# Side-chain replacements in a minibinder against a tail terminator

The target is a tail terminator from unclassified Caudoviricetes.

Target sequence: MPRITTDPGILAAARNAIEILLRFKGVEVAVVRRGEPIAKPGGGHDRAPSVFLAPQTFAMSQLGDDEAIDGDNGDTPILKRVYALTARHDADLQADDTWEDDEAVYRVDTVNSSNGFKVSATVVGFVKVGE

Starting binder sequence: DEPMSKEEIKELINALERLQKILRSSGDDAFDVVYEILELIIDDLEEYYGEEFGKELSKIREKLENVKKGDKDKLIEVIEELIKFLEKLQ

Folding the sequences together gives this model.
Amino acid sequence: MPRITTDPGILAAARNAIEILLRFKGVEVAVVRRGEPIAKPGGGHDRAPSVFLAPQTFAMSQLGDDEAIDGDNGDTPILKRVYALTARHDADLQADDTWEDDEAVYRVDTVNSSNGFKVSATVVGFVKVGE
Amino acid sequence: DEPMSKEEIKELINALERLQKILRSSGDDAFDVVYEILELIIDDLEEYYGEEFGKELSKIREKLENVKKGDKDKLIEVIEELIKFLEKLQ
Repeated sequence: MPRITTDPGILAAARNAIEILLRFKGVEVAVVRRGEPIAKPGGGHDRAPSVFLAPQTFAMSQLGDDEAIDGDNGDTPILKRVYALTARHDADLQADDTWEDDEAVYRVDTVNSSNGFKVSATVVGFVKVGE
Repeated sequence: DEPMSKEEIKELINALERLQKILRSSGDDAFDVVYEILELIIDDLEEYYGEEFGKELSKIREKLENVKKGDKDKLIEVIEELIKFLEKLQ
């Protein structure tokens, strides 16, 4: 894991740069987080209801080209996009968080790093193909 | 999709100048942080300006990729080239 600086001056300068990048490129997202597992009498688990987190600002850049994936049972192919996500250092983001916009349904695949000046993550988007 | 406004360009130049100042005063502790931020800035510039300025931006990215670890003077040169690029957009 890369070393995380604790120097306040370096962190402030880096956080400022992240704020600027988010201001002109960021989108506001209220992620949906899966509820915690709930133990059932007699074994097994249910889940508490999913919840929306408070809106957060993310910047995303597409990694590579769209990938067409065969649909199950011969259905229409699904278009998959992979994104690099950047967020503020204090962003609340976990694997399997999801959200949706007019273009796609998104899922956090991996939170790649969380350091003193930003959060980075890999996000997969499943594109809503125009009818 | 939309190009940066003149105000956004000015704010980015100011941020780059602040990072340059931090590199000069902090040296090794700042190097990795600044390197990572420059990668993000170049990524964004290529997205917005790659159609018209892709060759110039590719040269700046190549220069960044060739900076040896800890070589703050070379990293400062990359910052200077990014600032010159941004000033041309104003």

All structures and outcomes here are computed, and none is measured.

## 1. Binder positions 18 and 22

As for arginine 18 to lysine with isoleucine 22 to asparagine, predicted binding ends up about the same. In the first helix, Lys18 only grazes target Ala13, where arginine packs, while Asn22 keeps target Ile10 and adds Gly9. These shifts may offset each other. The starting design remains the reference.

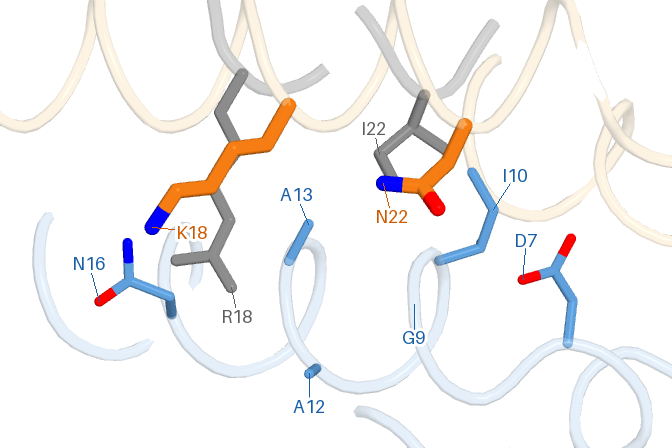
Arginine 18 to lysine and isoleucine 22 to asparagine near target Gly9, Ile10 and Ala13, with old side chains gray, new ones orange and target residues blue. These views use one predicted model apiece and draw its polar contacts as dashes; the text goes by what most predictions agree on, which may be fewer bonds.

## 2. Binder positions 19 and 22

Should the binder carry leucine 19 to phenylalanine and isoleucine 22 to leucine, its predicted affinity rises. Leu19 reaches only target Ala13, whereas Phe19 also covers Ala14 and Ala17. Leu22 keeps target Ile10. The small alanines plausibly leave room for a broad nonpolar ring, though neither replacement is tested alone. Both enter the reference.

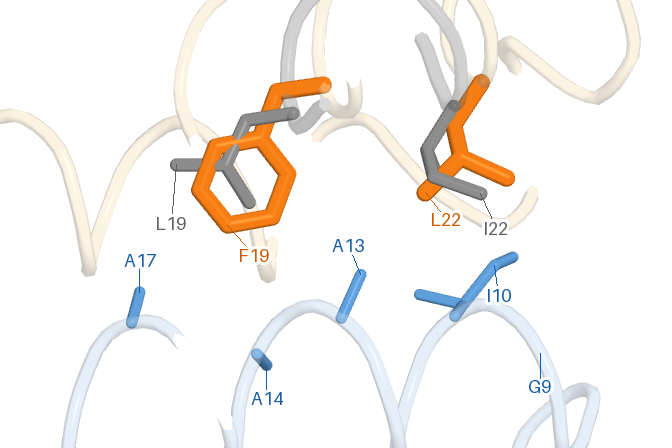
Leucine 19 to phenylalanine and isoleucine 22 to leucine beside target Ile10, Ala13, Ala14 and Ala17.

## 3. Binder positions 19 and 48

In the phenylalanine 19 to tyrosine, tyrosine 48 to isoleucine variant, predicted recognition is far poorer, and no reliable complex emerges. In the reference, Phe19 covers the target's alanines and second-helix Tyr48 lies against target Phe24 and Lys25. A hydroxyl may be unwelcome among the alanines, but either replacement could be responsible. Neither is kept.

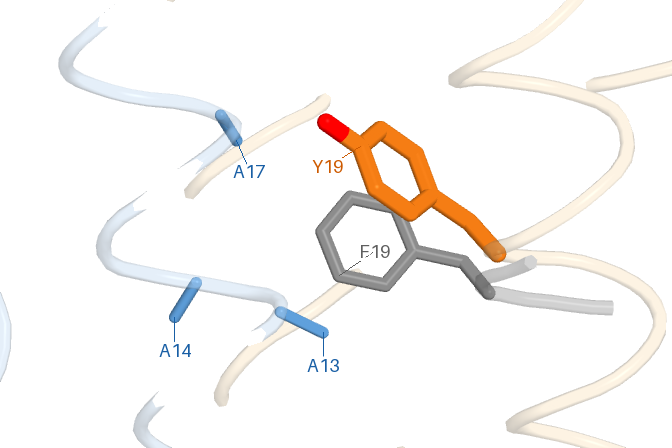
Phenylalanine 19 to tyrosine beside target Ala13, Ala14 and Ala17.

## 4. Binder positions 33 and 44

Changing valine 33 to isoleucine and aspartate 44 to alanine seems to do little to predicted binding. In the second helix, Ile33 meets target Ile10 and Phe117 as valine does. Position 44 trades its salt bridge with target Lys25 for contact with Phe24, whose backbone gains a hydrogen bond from binder Tyr48, perhaps in compensation. The reference stands.

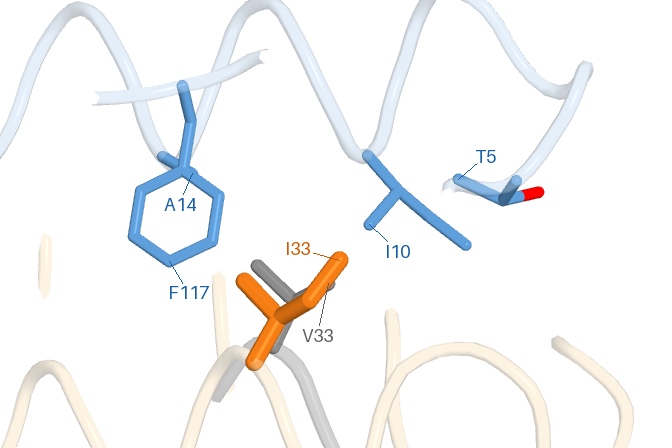
Valine 33 to isoleucine near target Ile10 and Phe117.

## 5. Binder positions 7 and 26

As for glutamate 7 to serine with serine 26 to alanine, the modelled binder holds about as well as before. Position 7 makes no lasting target contact in either form, and loop position 26 only brushes target Ile10 in both. Neither replacement is carried forward.

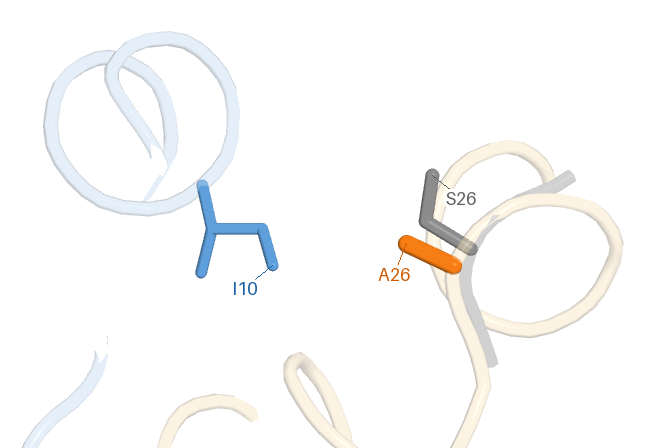
Serine 26 to alanine near target Ile10.

## 6. Binder positions 37 and 90

Should the binder carry isoleucine 37 to threonine and glutamine 90 to isoleucine, its expected affinity falls sharply. Second-helix Ile37 nestles against target Ala14, Ala17, Ile18 and Phe117, which the smaller, more polar threonine hardly reaches. Lost packing may contribute, but terminal position 90 could act indirectly despite having no steady target contact. The reference stands.

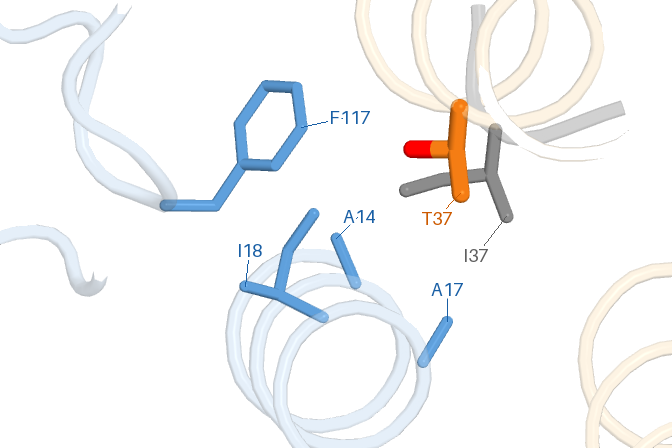
Isoleucine 37 to threonine among target Ala14, Ala17, Ile18 and Phe117.

## 7. Binder positions 8 and 40

In the glutamate 8 to arginine, leucine 40 to proline variant, computed recognition is much poorer. Arg8 retains target Phe24 but brings positive charge close to Arg23. Pro40 touches target Thr86 instead of Lys118, and binder Glu36 also stops packing on Lys118. Repulsion and a proline-distorted second helix are both plausible causes. Both replacements are dropped.

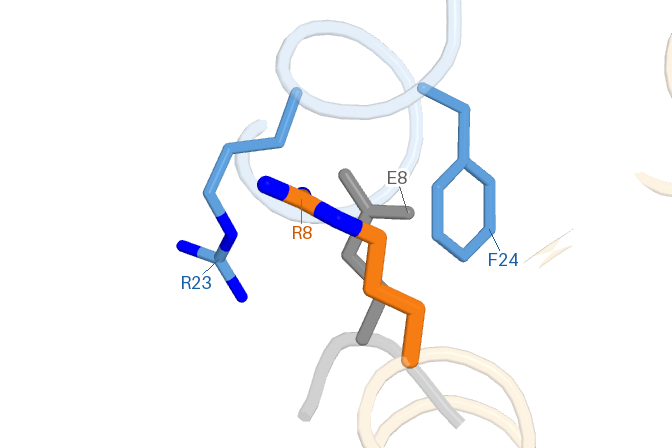
Glutamate 8 to arginine beside target Arg23 and Phe24.

## 8. Binder positions 11 and 33

Changing glutamate 11 to lysine and valine 33 to isoleucine seems to hurt predicted binding. First-helix position 11 still rests on target Ile20, but its salt bridge with Arg23 becomes a meeting of like charges. Ile33 preserves valine's contacts and is tolerated in variant 4, so charge reversal is the likelier cause. The reference is unchanged.

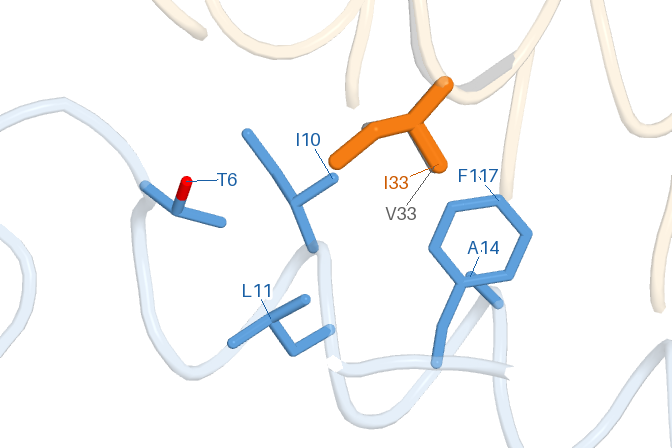
Valine 33 to isoleucine near target Ile10, Ala14 and Phe117.

## 9. Binder positions 4 and 19

As for methionine 4 to glutamate with phenylalanine 19 to tyrosine, predicted binding ends up far weaker, with no trustworthy placement. A charged residue replaces the loop methionine that lies on target Phe24. The echo of variant 3 casts suspicion on Tyr19 among the target's alanines, without isolating it. Neither replacement is retained.

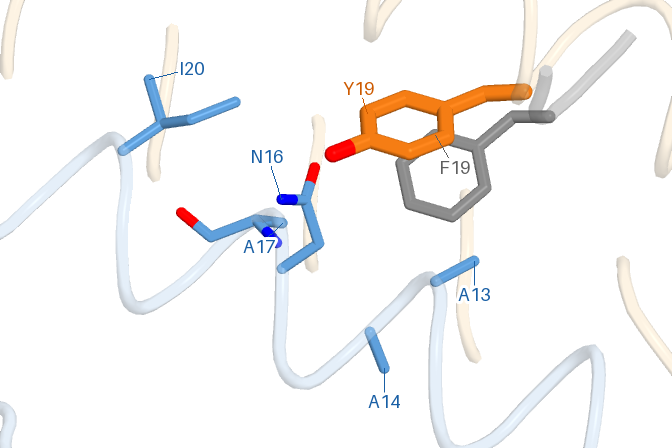
Phenylalanine 19 to tyrosine near target Ala13, Ala14, Ala17 and Ile20.

## 10. Binder positions 18 and 36

Should the binder carry arginine 18 to isoleucine and glutamate 36 to histidine, its predicted affinity drops steeply, and its position becomes uncertain. In the reference, Arg18 lies on target Ala13, while second-helix Glu36 touches target Phe117 and forms a salt bridge with Lys118. Mostly neutral histidine would not preserve that bridge, which may be part of the cause. The reference stands.

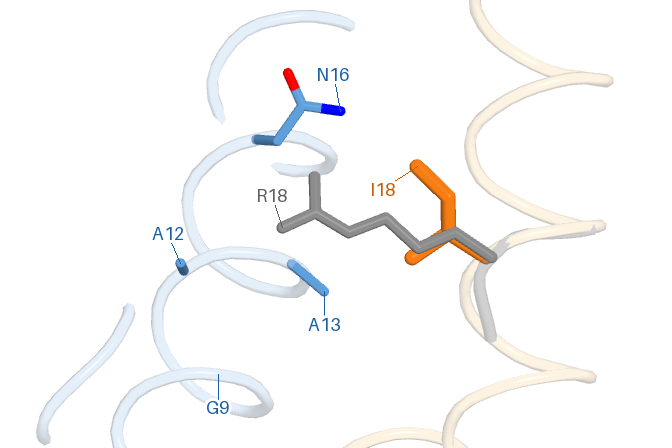
Arginine 18 to isoleucine near target Ala12, Ala13 and Asn16, with the variant laid onto the reference pose.

## 11. Binder positions 7 and 8

In the glutamate 7 to serine, glutamate 8 to isoleucine variant, predicted recognition is better. Glu8 touches only target Phe24, whereas Ile8 also packs against Ile20 and Arg23. Position 7 still has no steady contact, and serine there brings no gain in variant 5, so the wider nonpolar packing probably explains the result. Both replacements join the reference.

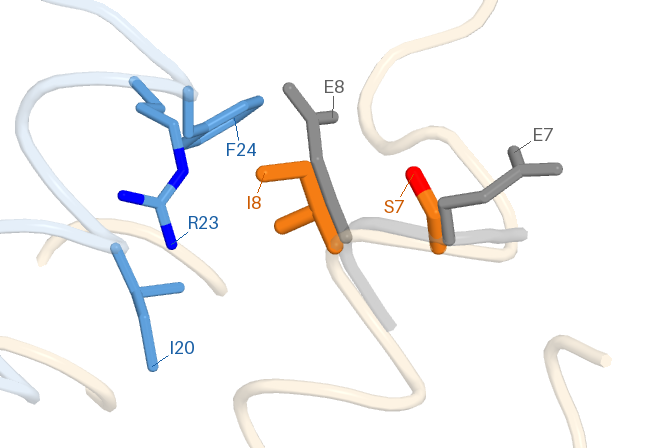
Glutamate 7 to serine and glutamate 8 to isoleucine near target Ile20, Arg23 and Phe24.

## 12. Binder positions 33 and 48

Changing valine 33 to isoleucine and tyrosine 48 to alanine seems to make little difference to computed binding. Ile33 again matches valine's contacts. Ala48 gives up target Lys25 and scarcely reaches Phe24, which binder Ile8 also leaves. The ring at 48 therefore appears dispensable here. The reference keeps Val33 and Tyr48.

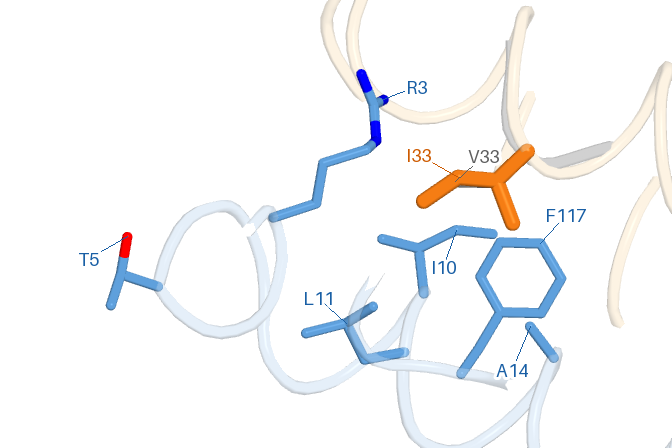
Valine 33 to isoleucine near target Ile10, Leu11 and Phe117.

## 13. Binder positions 11 and 40

As for glutamate 11 to isoleucine with leucine 40 to histidine, expected binding ends up much worse, and no dependable pose is found. The pair removes the charge that pairs with target Arg23 and puts a polar ring where leucine rests on target Lys118. Either could matter, and neither is adopted.

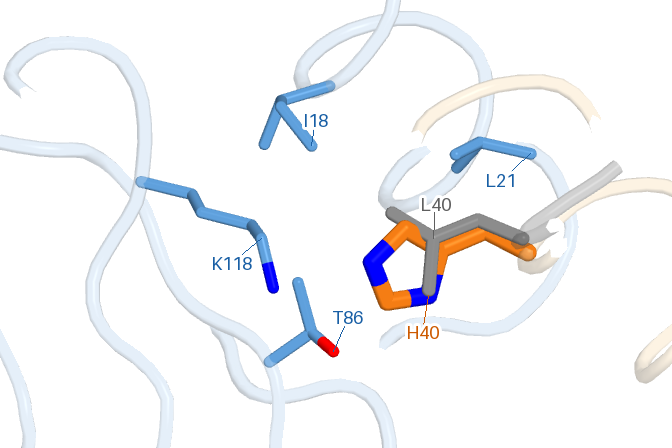
Leucine 40 to histidine near target Ile18, Leu21, Thr86 and Lys118.

## 14. Binder positions 12 and 36

Should the binder carry leucine 12 to arginine and glutamate 36 to alanine, its modelled affinity falls greatly, and it docks differently. Arg12 meets target Phe24 instead of leucine's partner, Ile20. Ala36 loses target Phe117 and the Lys118 salt bridge, merely skimming Leu21. A charge at a nonpolar site or the missing bridge could displace the binder. The reference stands.

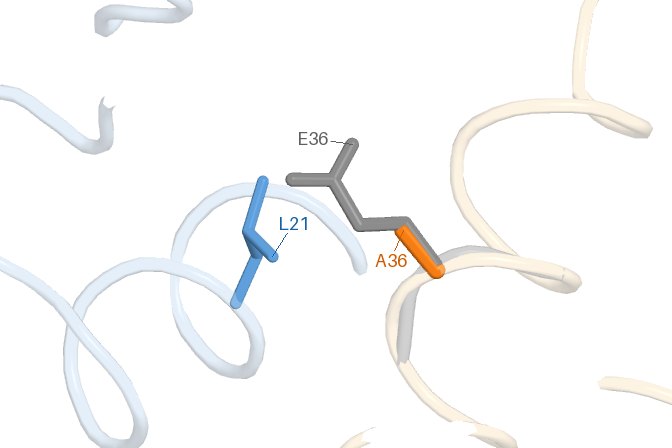
Glutamate 36 to alanine near target Leu21, with the old binder laid onto the new pose.

## 15. Binder positions 37 and 48

In the isoleucine 37 to threonine, tyrosine 48 to alanine variant, predicted recognition is essentially intact. Thr37 again loosens packing on target Ala14, Ala17, Ile18 and Phe117, and Ala48 barely reaches target Phe24. The contacts do not explain the contrast with variant 6, which has a different reference and partner replacement. Neither change is kept.

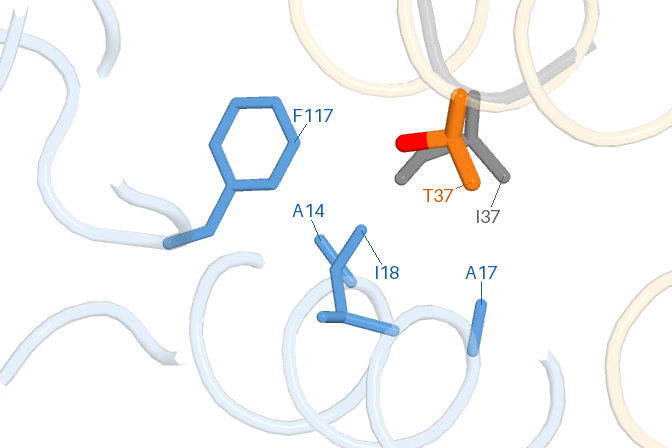
Isoleucine 37 to threonine beside target Ala14, Ala17, Ile18 and Phe117.

## 16. Binder positions 22 and 40

Changing leucine 22 to phenylalanine and leucine 40 to valine seems to weaken predicted binding. Phe22 adds target Gly9 to Ile10 and Val40 keeps target Lys118, but binder Ile8 loses target Phe24 and binder Ile41 loses target Leu21. The larger ring may shift the binder, or valine may suit the helix less well. The reference is retained.

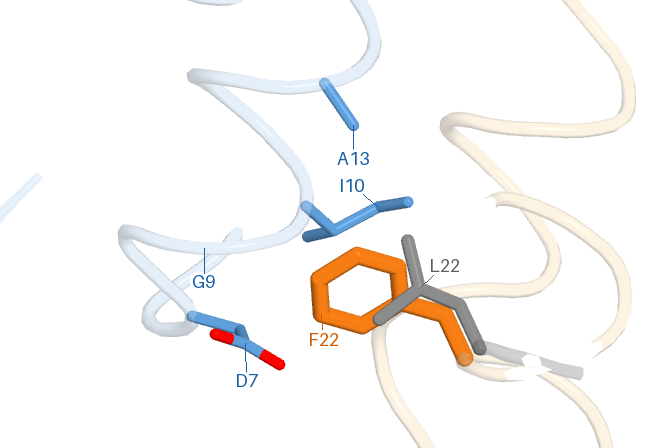
Leucine 22 to phenylalanine near target Gly9, Ile10 and Ala13.

## What the predictions favor

Variant 11 is the best design, predicted to bind far better than the start through a confidently modelled interface. It carries Ser7, Ile8, Phe19 and Leu22.

Final binder sequence: DEPMSKSIIKELINALERFQKLLRSSGDDAFDVVYEILELIIDDLEEYYGEEFGKELSKIREKLENVKKGDKDKLIEVIEELIKFLEKLQ

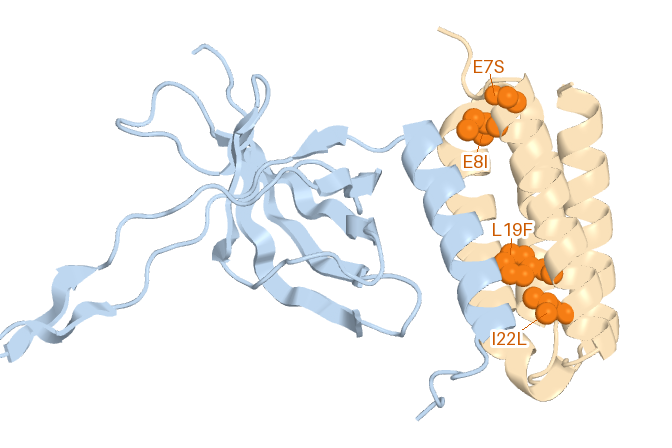
The final complex, with the target pale blue, the binder pale orange and side chains that differ from the start as orange spheres.

The predictions favor nonpolar coverage of the target's helical face: binder Phe19 over target Ala13, Ala14 and Ala17, binder Ile8 and Leu12 around target Ile20, and binder Leu22 and valine or isoleucine at 33 on target Ile10. Binder Ile37 packs between that helix and target Phe117, although threonine is tolerated in one setting.

They also favor binder glutamates at 11 and 36, opposite target Arg23 and Lys118, and leucine at 40. Every variant altering one of these is predicted to bind worse, though always with another replacement present. Binder positions 7, 26, 44 and 48 accept the small residues tried.

Features to avoid, on the same paired evidence, are positive charge facing target Arg23, charge at binder positions 4 or 12, tyrosine at 19 and proline within the second helix.